A binder for this bacterial MBL fold metallo-hydrolase faced an awkward piece of chemistry: a site built largely from loops, where aromatic rings and prolines sit among charged side chains and exposed backbone. Covering such a surface means displacing water from the nonpolar parts without stranding the polar ones.

Target sequence: MSQTQAKPPFTVRVVPVTPFQQNCSIIRAPSGKAAVVDPGGEPEKILQAAKDFNAEIEQIWLTHGHLDHAGGAEAVKRETGAPIIGPHEEDTFWLDEIAGHWAQYGHPGMGEDCKPDKWLHDGDELDLDGIKFQVVYTPGHTPGHVVIYNKDANIAFVGDVLFAGSVGRTDFPRGDQQTLVNSITQKLWPLGDVQFVPGHGPTSSFGRERQSNPFVADKVTGYQGAEKEAPNEIDQKLSKRWQ

Starting binder sequence: EEEPDEDDKEILRLYKLYYGYDLAKKAGKQKKGAPGDEQEPIKLTFSKKDKKFLLKFLYHHLKGVN

Predicted starting complex, target first:
Amino acid sequence: MSQTQAKPPFTVRVVPVTPFQQNCSIIRAPSGKAAVVDPGGEPEKILQAAKDFNAEIEQIWLTHGHLDHAGGAEAVKRETGAPIIGPHEEDTFWLDEIAGHWAQYGHPGMGEDCKPDKWLHDGDELDLDGIKFQVVYTPGHTPGHVVIYNKDANIAFVGDVLFAGSVGRTDFPRGDQQTLVNSITQKLWPLGDVQFVPGHGPTSSFGRERQSNPFVADKVTGYQGAEKEAPNEIDQKLSKRWQ
Amino acid sequence: EEEPDEDDKEILRLYKLYYGYDLAKKAGKQKKGAPGDEQEPIKLTFSKKDKKFLLKFLYHHLKGVN
Repeated sequence: MSQTQAKPPFTVRVVPVTPFQQNCSIIRAPSGKAAVVDPGGEPEKILQAAKDFNAEIEQIWLTHGHLDHAGGAEAVKRETGAPIIGPHEEDTFWLDEIAGHWAQYGHPGMGEDCKPDKWLHDGDELDLDGIKFQVVYTPGHTPGHVVIYNKDANIAFVGDVLFAGSVGRTDFPRGDQQTLVNSITQKLWPLGDVQFVPGHGPTSSFGRERQSNPFVADKVTGYQGAEKEAPNEIDQKLSKRWQ
Repeated sequence: EEEPDEDDKEILRLYKLYYGYDLAKKAGKQKKGAPGDEQEPIKLTFSKKDKKFLLKFLYHHLKGVN
């Protein structure tokens, strides 16, 4: 289904890492300058993939502070000199306990505690070789979770906020289900039908998940999109509002 | 080559409970033509060390924690 679409401003390679098969993304600009999103572990695998992809990692971007997303960031920083940017500082307590959590469950050495060089906040902008990414604060899975979004390519890196057919867990410390649902419906859905790379599992789009996601589809959340409704005399029970 | 053993199958079951996503189930067909990257195949078998870690981690976080 190709047509007159212009080439995207960057390319992406997804590299599953850790026993969780976490989707680390390498984002490469046309120049070869790159950012890595969530280098969660196996830094040699990530660095080899960057080499194979002709990508020179110069920035590390974190969506949140869990052990399988941030656990390899320090190792990648040592090898590349790239600063660690993100997540939001509300995830500091997660970032401080990465090595301990890996060791607690029998995988010592898989990850290291992480000290970001810079925090990210809602509305911040990241810049890779002139390519701008918008940062969206999306707490709920963790209190410091962010999503990284590029409007021109219509793609988002959503960490563990949203999966194909599911959402991130909210029962970890300082997680909250209603907060996560609000982040999705108030921050992500309004961006339109954006393609996304989740922290785990296959890619999808916000439009597909609004149609069928059992946790956050429109029929579950009541999301109406940007269009105004006709005068409302209709019962707002879930089963009636979608027809 | 490798068939999932009983621990692999249990991990896949626990993984679905943990993430709400079934690793063994193929998602809807991915749209081609956009340059994304080809993802590496999802593994359905795990190394001995990863099995031990995943079973301990997933049981701890899925109920009945000690």

All structures and binding changes here came from computational modelling, and none was measured. In the starting model, the binder's first helix lay against target Phe20, Phe163, Arg169, Phe172 and His200, while its third helix covered target Pro19, Phe20, Tyr105 and His107. Each step made one substitution in the current lead, the best design up to that point.

Carrying p.Lys26Tyr, in the second helix, the complex appeared more stable in the model than the starting one. Binder Lys26 had no consistent partner, whereas the tyrosine rested against target Pro202. Aromatic rings pair well with proline, which may have helped, though contacts also shifted elsewhere, with binder Pro35 reaching target Gln195 and binder Ile42 reaching target Gln21. This variant became the current lead.

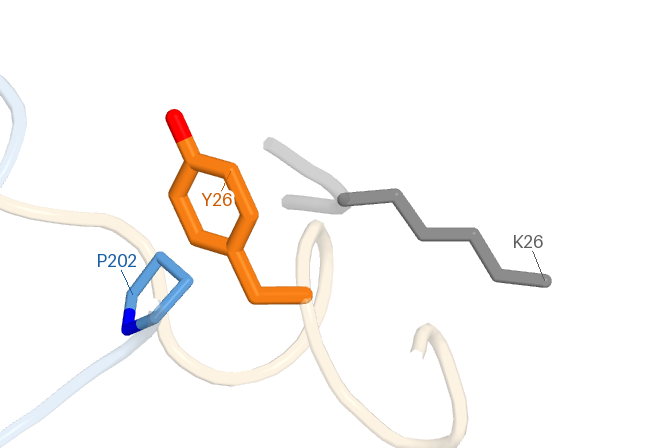
The p.Lys26Tyr substitution beside target Pro202, with the old side chain gray, the new one orange and the target blue. Here and below, any dashes link polar atoms that lie close in one sampled model; only those that persist from model to model count as bonds in the text.

In the third helix, p.His61Tyr was a predicted setback. Both residues touched target Phe172 and hydrogen-bonded through their backbone to target Arg169, but the histidine's hydrogen bond to target Tyr105 gave way to simple packing. The smaller ring probably placed its polar atoms better, and His61 stayed.

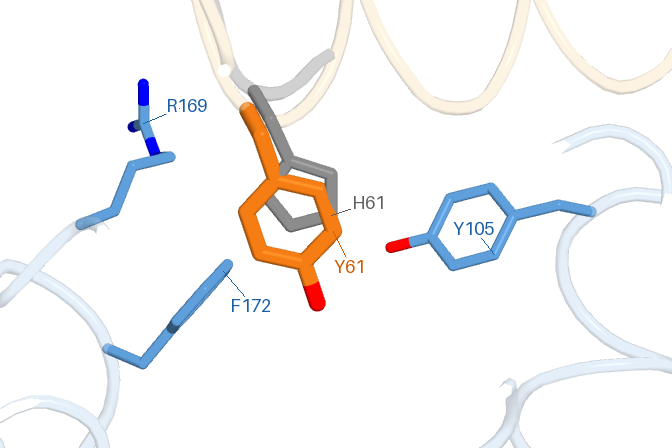
The p.His61Tyr substitution with target Tyr105, Arg169 and Phe172.

With p.Tyr26Arg, the binder's computed affinity was roughly preserved. Arginine only grazed target Pro202, and the backbone of binder Lys43 lost its hydrogen bond to target Gln21. The contacts did not explain why this cost so little, and the tie argued against a strict need for a ring here. Tyr26 was kept.

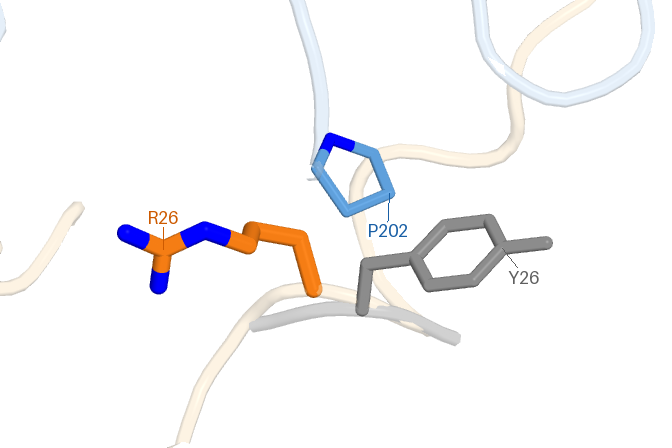
The p.Tyr26Arg substitution next to target Pro202.

The complex carrying p.Leu23Lys, in the second helix, was modelled as less stable than the current lead. Leucine had only brushed target Gln21, while lysine hydrogen-bonded to the backbone of target Phe20. That bond may not have repaid the cost of pulling a charge partly out of water, and binder Ile42 also lost contact with target Pro16. Leu23 remained.

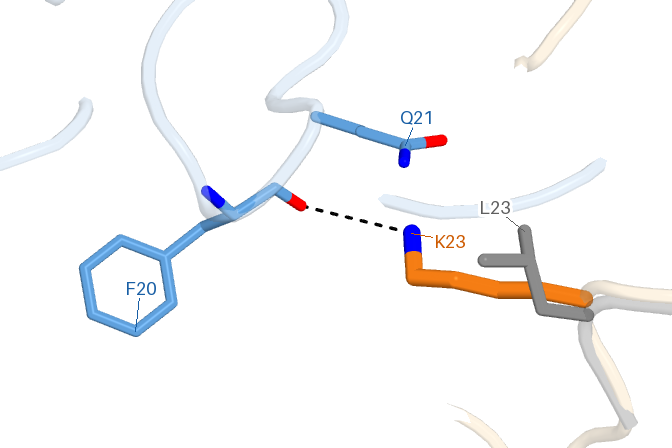
The p.Leu23Lys substitution near target Phe20 and Gln21.

The p.Phe53Ile substitution, in the third helix, was predicted to be a large setback. The binder's phenylalanine had nestled among target Pro19, Phe20, Trp102, Tyr105 and His107, and with isoleucine the binder could not be placed reliably. A short, branched side chain presumably could not fill this ring-lined pocket. The current lead kept its phenylalanine.

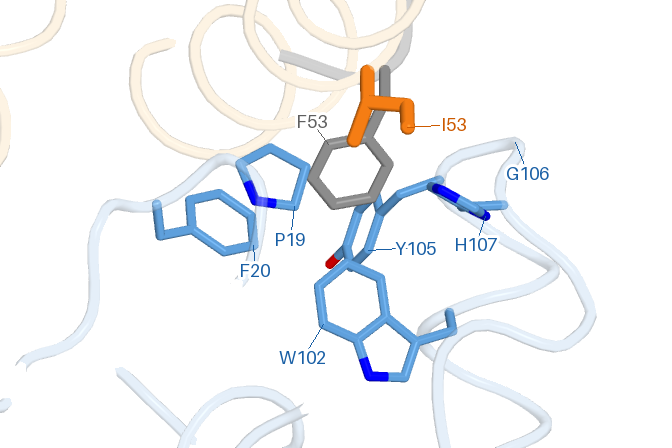
The p.Phe53Ile substitution among target Pro19, Phe20, Trp102, Tyr105 and His107.

With p.Phe57Pro, one helical turn further along, predicted affinity fell sharply. Binder Phe57 had lain against target Phe20 and Tyr105, and the variant gave no trustworthy bound arrangement. Proline offers less nonpolar reach and lacks the backbone NH that a helix needs, so both packing and helix shape may have suffered. The substitution was dropped.

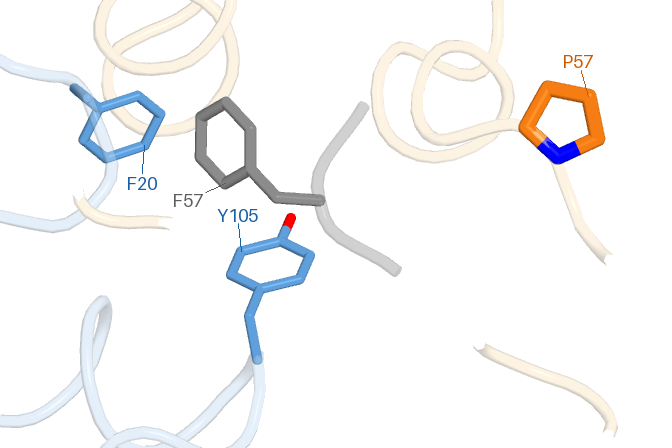
The p.Phe57Pro variant laid onto the earlier design's pose, with target Phe20 and Tyr105.

Carrying p.Glu38Ala, in the binder's long loop, the modelled complex appeared about as stable as the current lead. Glutamate had packed against target Arg13 and formed a salt bridge with it, while alanine hardly reached it. Salt bridges near solvent often contribute little because water competes for both charges, which could explain the tie. Glu38 was retained.

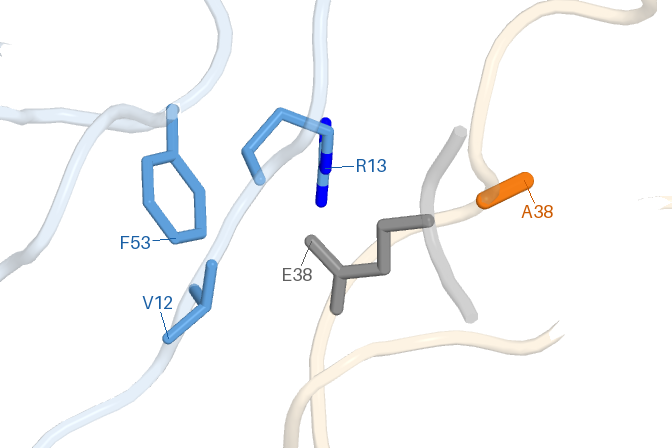
The p.Glu38Ala substitution with the target's Val12, Arg13 and Phe53.

In the same loop, p.Pro35Met was a wash in the predictions. Proline had touched target Ile155 and Gln195, and methionine kept only the former. Nearby, binder Asp37 gained contact with target Val12, while binder Glu40 lost its backbone hydrogen bond with target Val14. The loop seemed to trade contacts without net benefit, so Pro35 stayed.

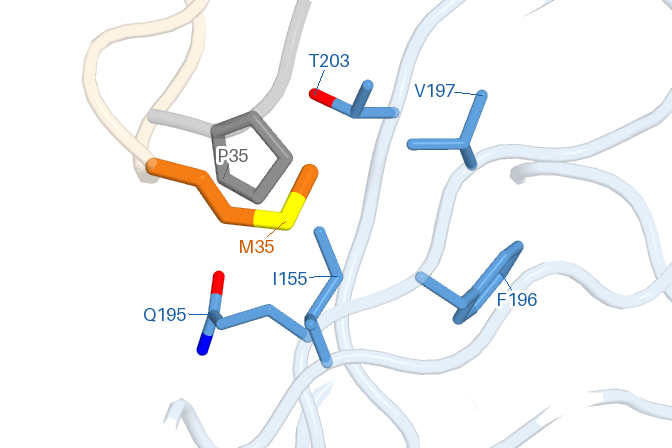
The p.Pro35Met substitution with target Ile155, Gln195, Phe196, Val197 and Thr203.

Where p.Leu58Phe was made, in the third helix, predicted affinity climbed. Leucine had made no lasting contact, but phenylalanine reached target Phe20, already bordered by binder Phe53, Leu54 and Phe57. The larger side chain probably buried that ring more completely, outweighing the loss of the hydrogen bond from binder Lys43 to target Gln21. This variant, with Tyr26 and Phe58, became the current lead.

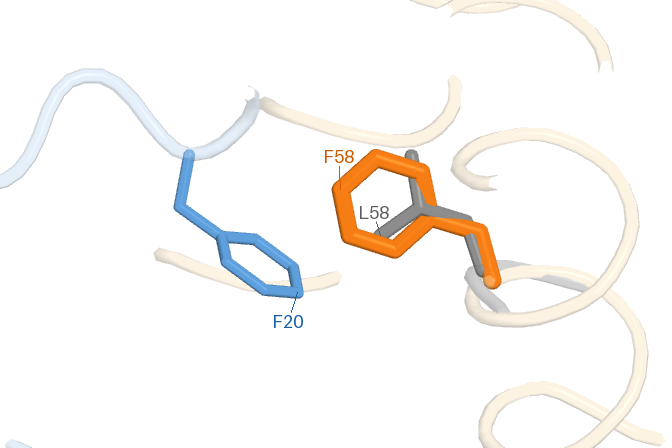
The p.Leu58Phe substitution beside target Phe20.

With p.Tyr26Ile, the complex was computed to be about as stable as the new lead. Tyrosine had by now been touching target Gly201 and Pro202, and isoleucine kept the proline contact, amid gains and losses elsewhere. Tyrosine, arginine and isoleucine all reached target Pro202 to some degree, unlike lysine, so getting there may have mattered more than side-chain class. Tyr26 was carried forward.

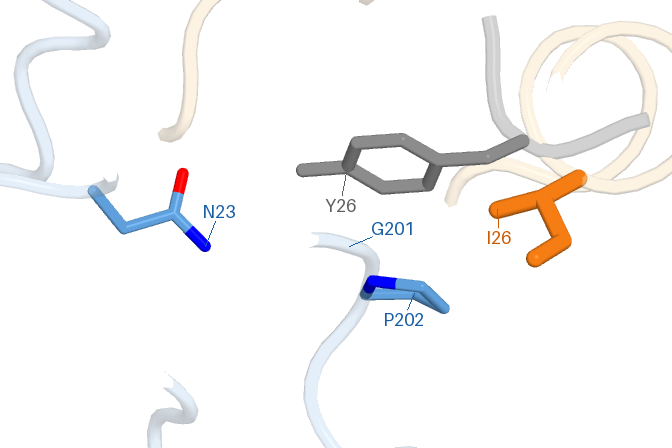
The p.Tyr26Ile substitution with target Asn23, Gly201 and Pro202.

In the first helix, p.Tyr18Thr came out as a large predicted setback. The tyrosine had leaned on target Arg169 and Phe172, whereas threonine only skimmed target Phe163, Arg169 and Trp242. A broad ring suits both a flat guanidinium group and another aromatic, and threonine was probably too short to replace it, besides being a poorer helix former. Tyr18 stayed.

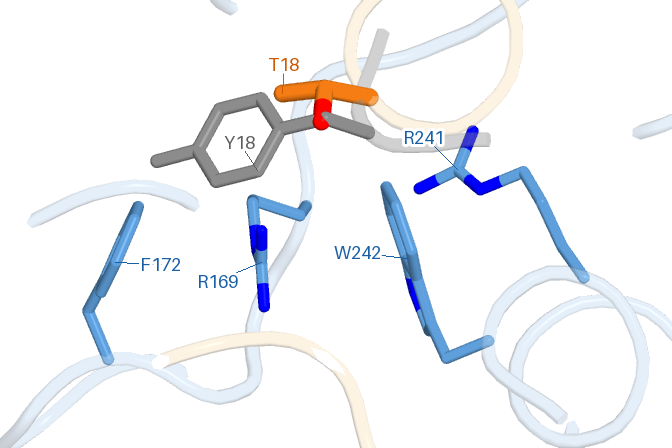
The p.Tyr18Thr substitution with target Arg169, Phe172, Arg241 and Trp242.

With p.Tyr21Val, in the loop after the first helix, modelled affinity rose. Tyrosine had stretched along target His200, Gly201 and Pro202, hydrogen-bonding to the glycine backbone, while valine sat against target Phe163 and Gly201. Binder Tyr15 also gained a hydrogen bond to target His200, and binder Lys43 regained its bond to target Gln21. The compact side chain may have let its neighbours settle better. Val21 joined the current lead.

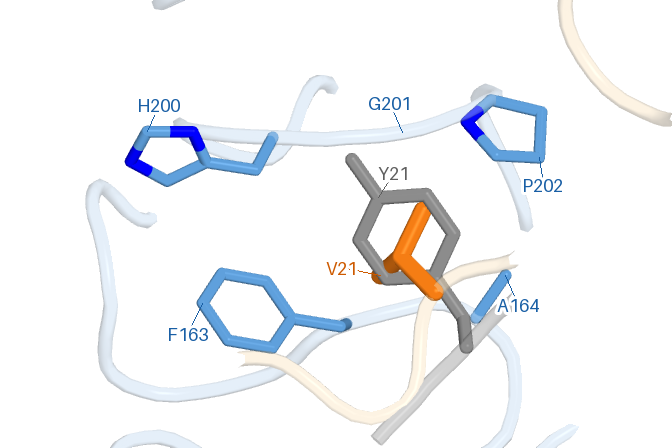
The p.Tyr21Val substitution with target Phe163, Ala164, His200, Gly201 and Pro202.

Carrying p.Phe57Ile, the predicted complex looked about as stable as the current lead. Isoleucine touched target Phe20 and Tyr105 just as phenylalanine had, although binder His61 lost its hydrogen bond to that tyrosine. Taken with the proline result, this suggested that the position needed a helix-compatible hydrophobic residue, aromatic or otherwise. Phe57 was kept.

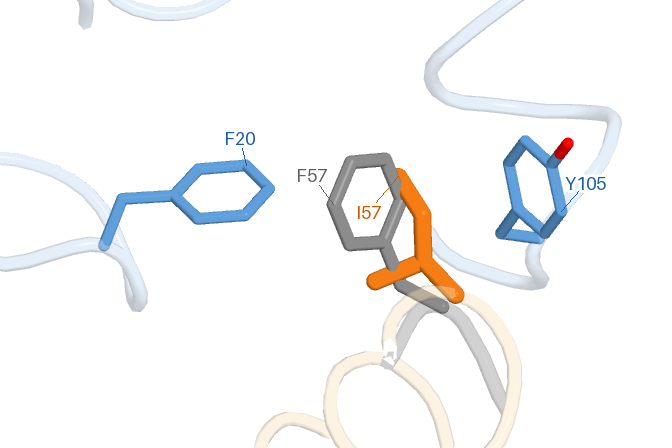
The p.Phe57Ile substitution with target Phe20 and Tyr105.

Also in the third helix, p.Leu54Ile was a computed setback. Both isomers contacted target Pro19 and Phe20, so the contacts did not account for the difference. Branching closer to the backbone may have fitted the helix or the surface less well. Leu54 remained.

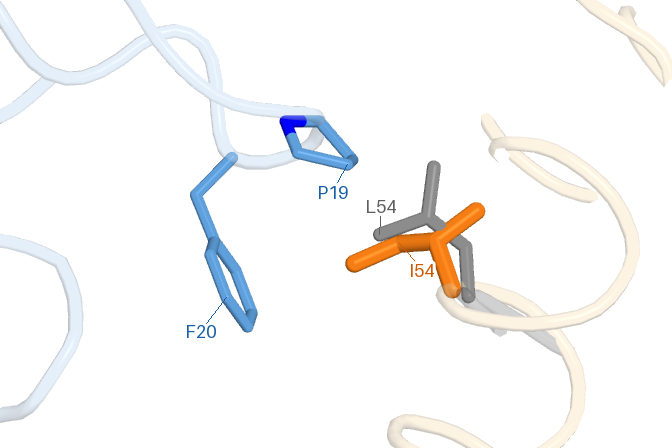
The p.Leu54Ile substitution beside target Pro19 and Phe20.

Where p.Tyr19Ile was made, in the first helix, expected affinity slipped. Isoleucine still met target Phe163 and His200, but lost the tyrosine's contact with target Phe20, its hydrogen bond to target His200 and its backbone hydrogen bond to target Ser166. This spot appeared to reward a long ring with a polar tip, and Tyr19 was retained.

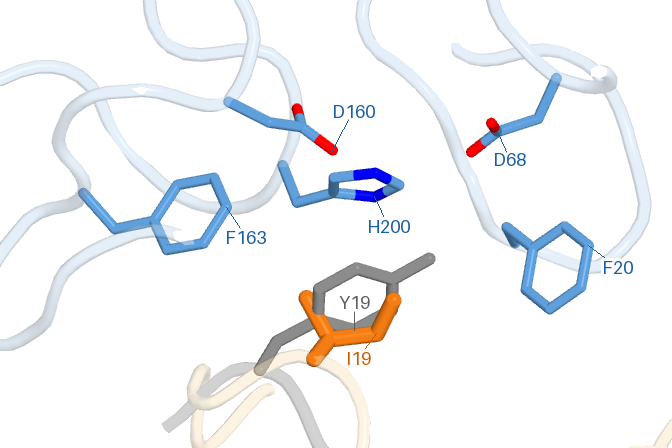
The p.Tyr19Ile substitution with target Phe20, Asp68, Asp160, Phe163 and His200.

The best design of the series was p.Tyr21Val + p.Lys26Tyr + p.Leu58Phe. It was predicted to bind far better than the start, with a confidently modelled interface.

Final binder sequence: EEEPDEDDKEILRLYKLYYGVDLAKYAGKQKKGAPGDEQEPIKLTFSKKDKKFLLKFFYHHLKGVN

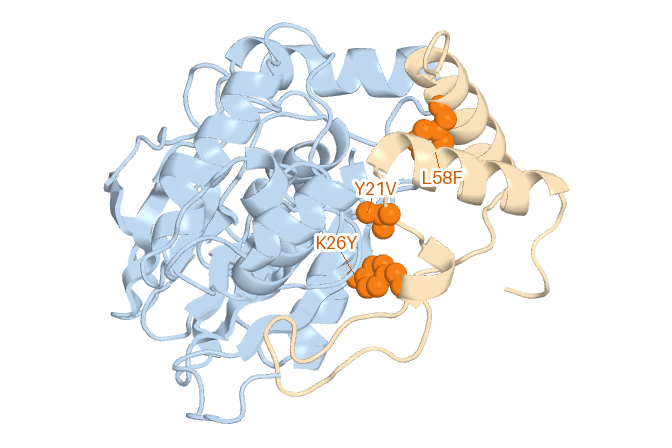
The whole final complex, with the target pale blue, the binder pale orange, and binder Val21, Tyr26 and Phe58 as orange spheres.

For this target, the predictions favored a nonpolar enclosure around its Pro19 and Phe20, supplied by binder Phe53, Leu54 and Phe58, with either phenylalanine or isoleucine at position 57. They also favored binder Tyr18 against target Arg169 and Phe172, and rings able to hydrogen-bond: binder Tyr19 for target His200, and binder His61 for target Tyr105. A compact valine suited binder position 21, while position 26 accepted tyrosine, arginine or isoleucine near target Pro202. Binder loop positions 35 and 38 tolerated the substitutions tried. The predictions weighed most heavily against replacing the binder's rings at 18 or 53 with small branched residues and against proline at 57, and less heavily against isoleucine at 19 or 54, lysine at 23 and tyrosine at 61.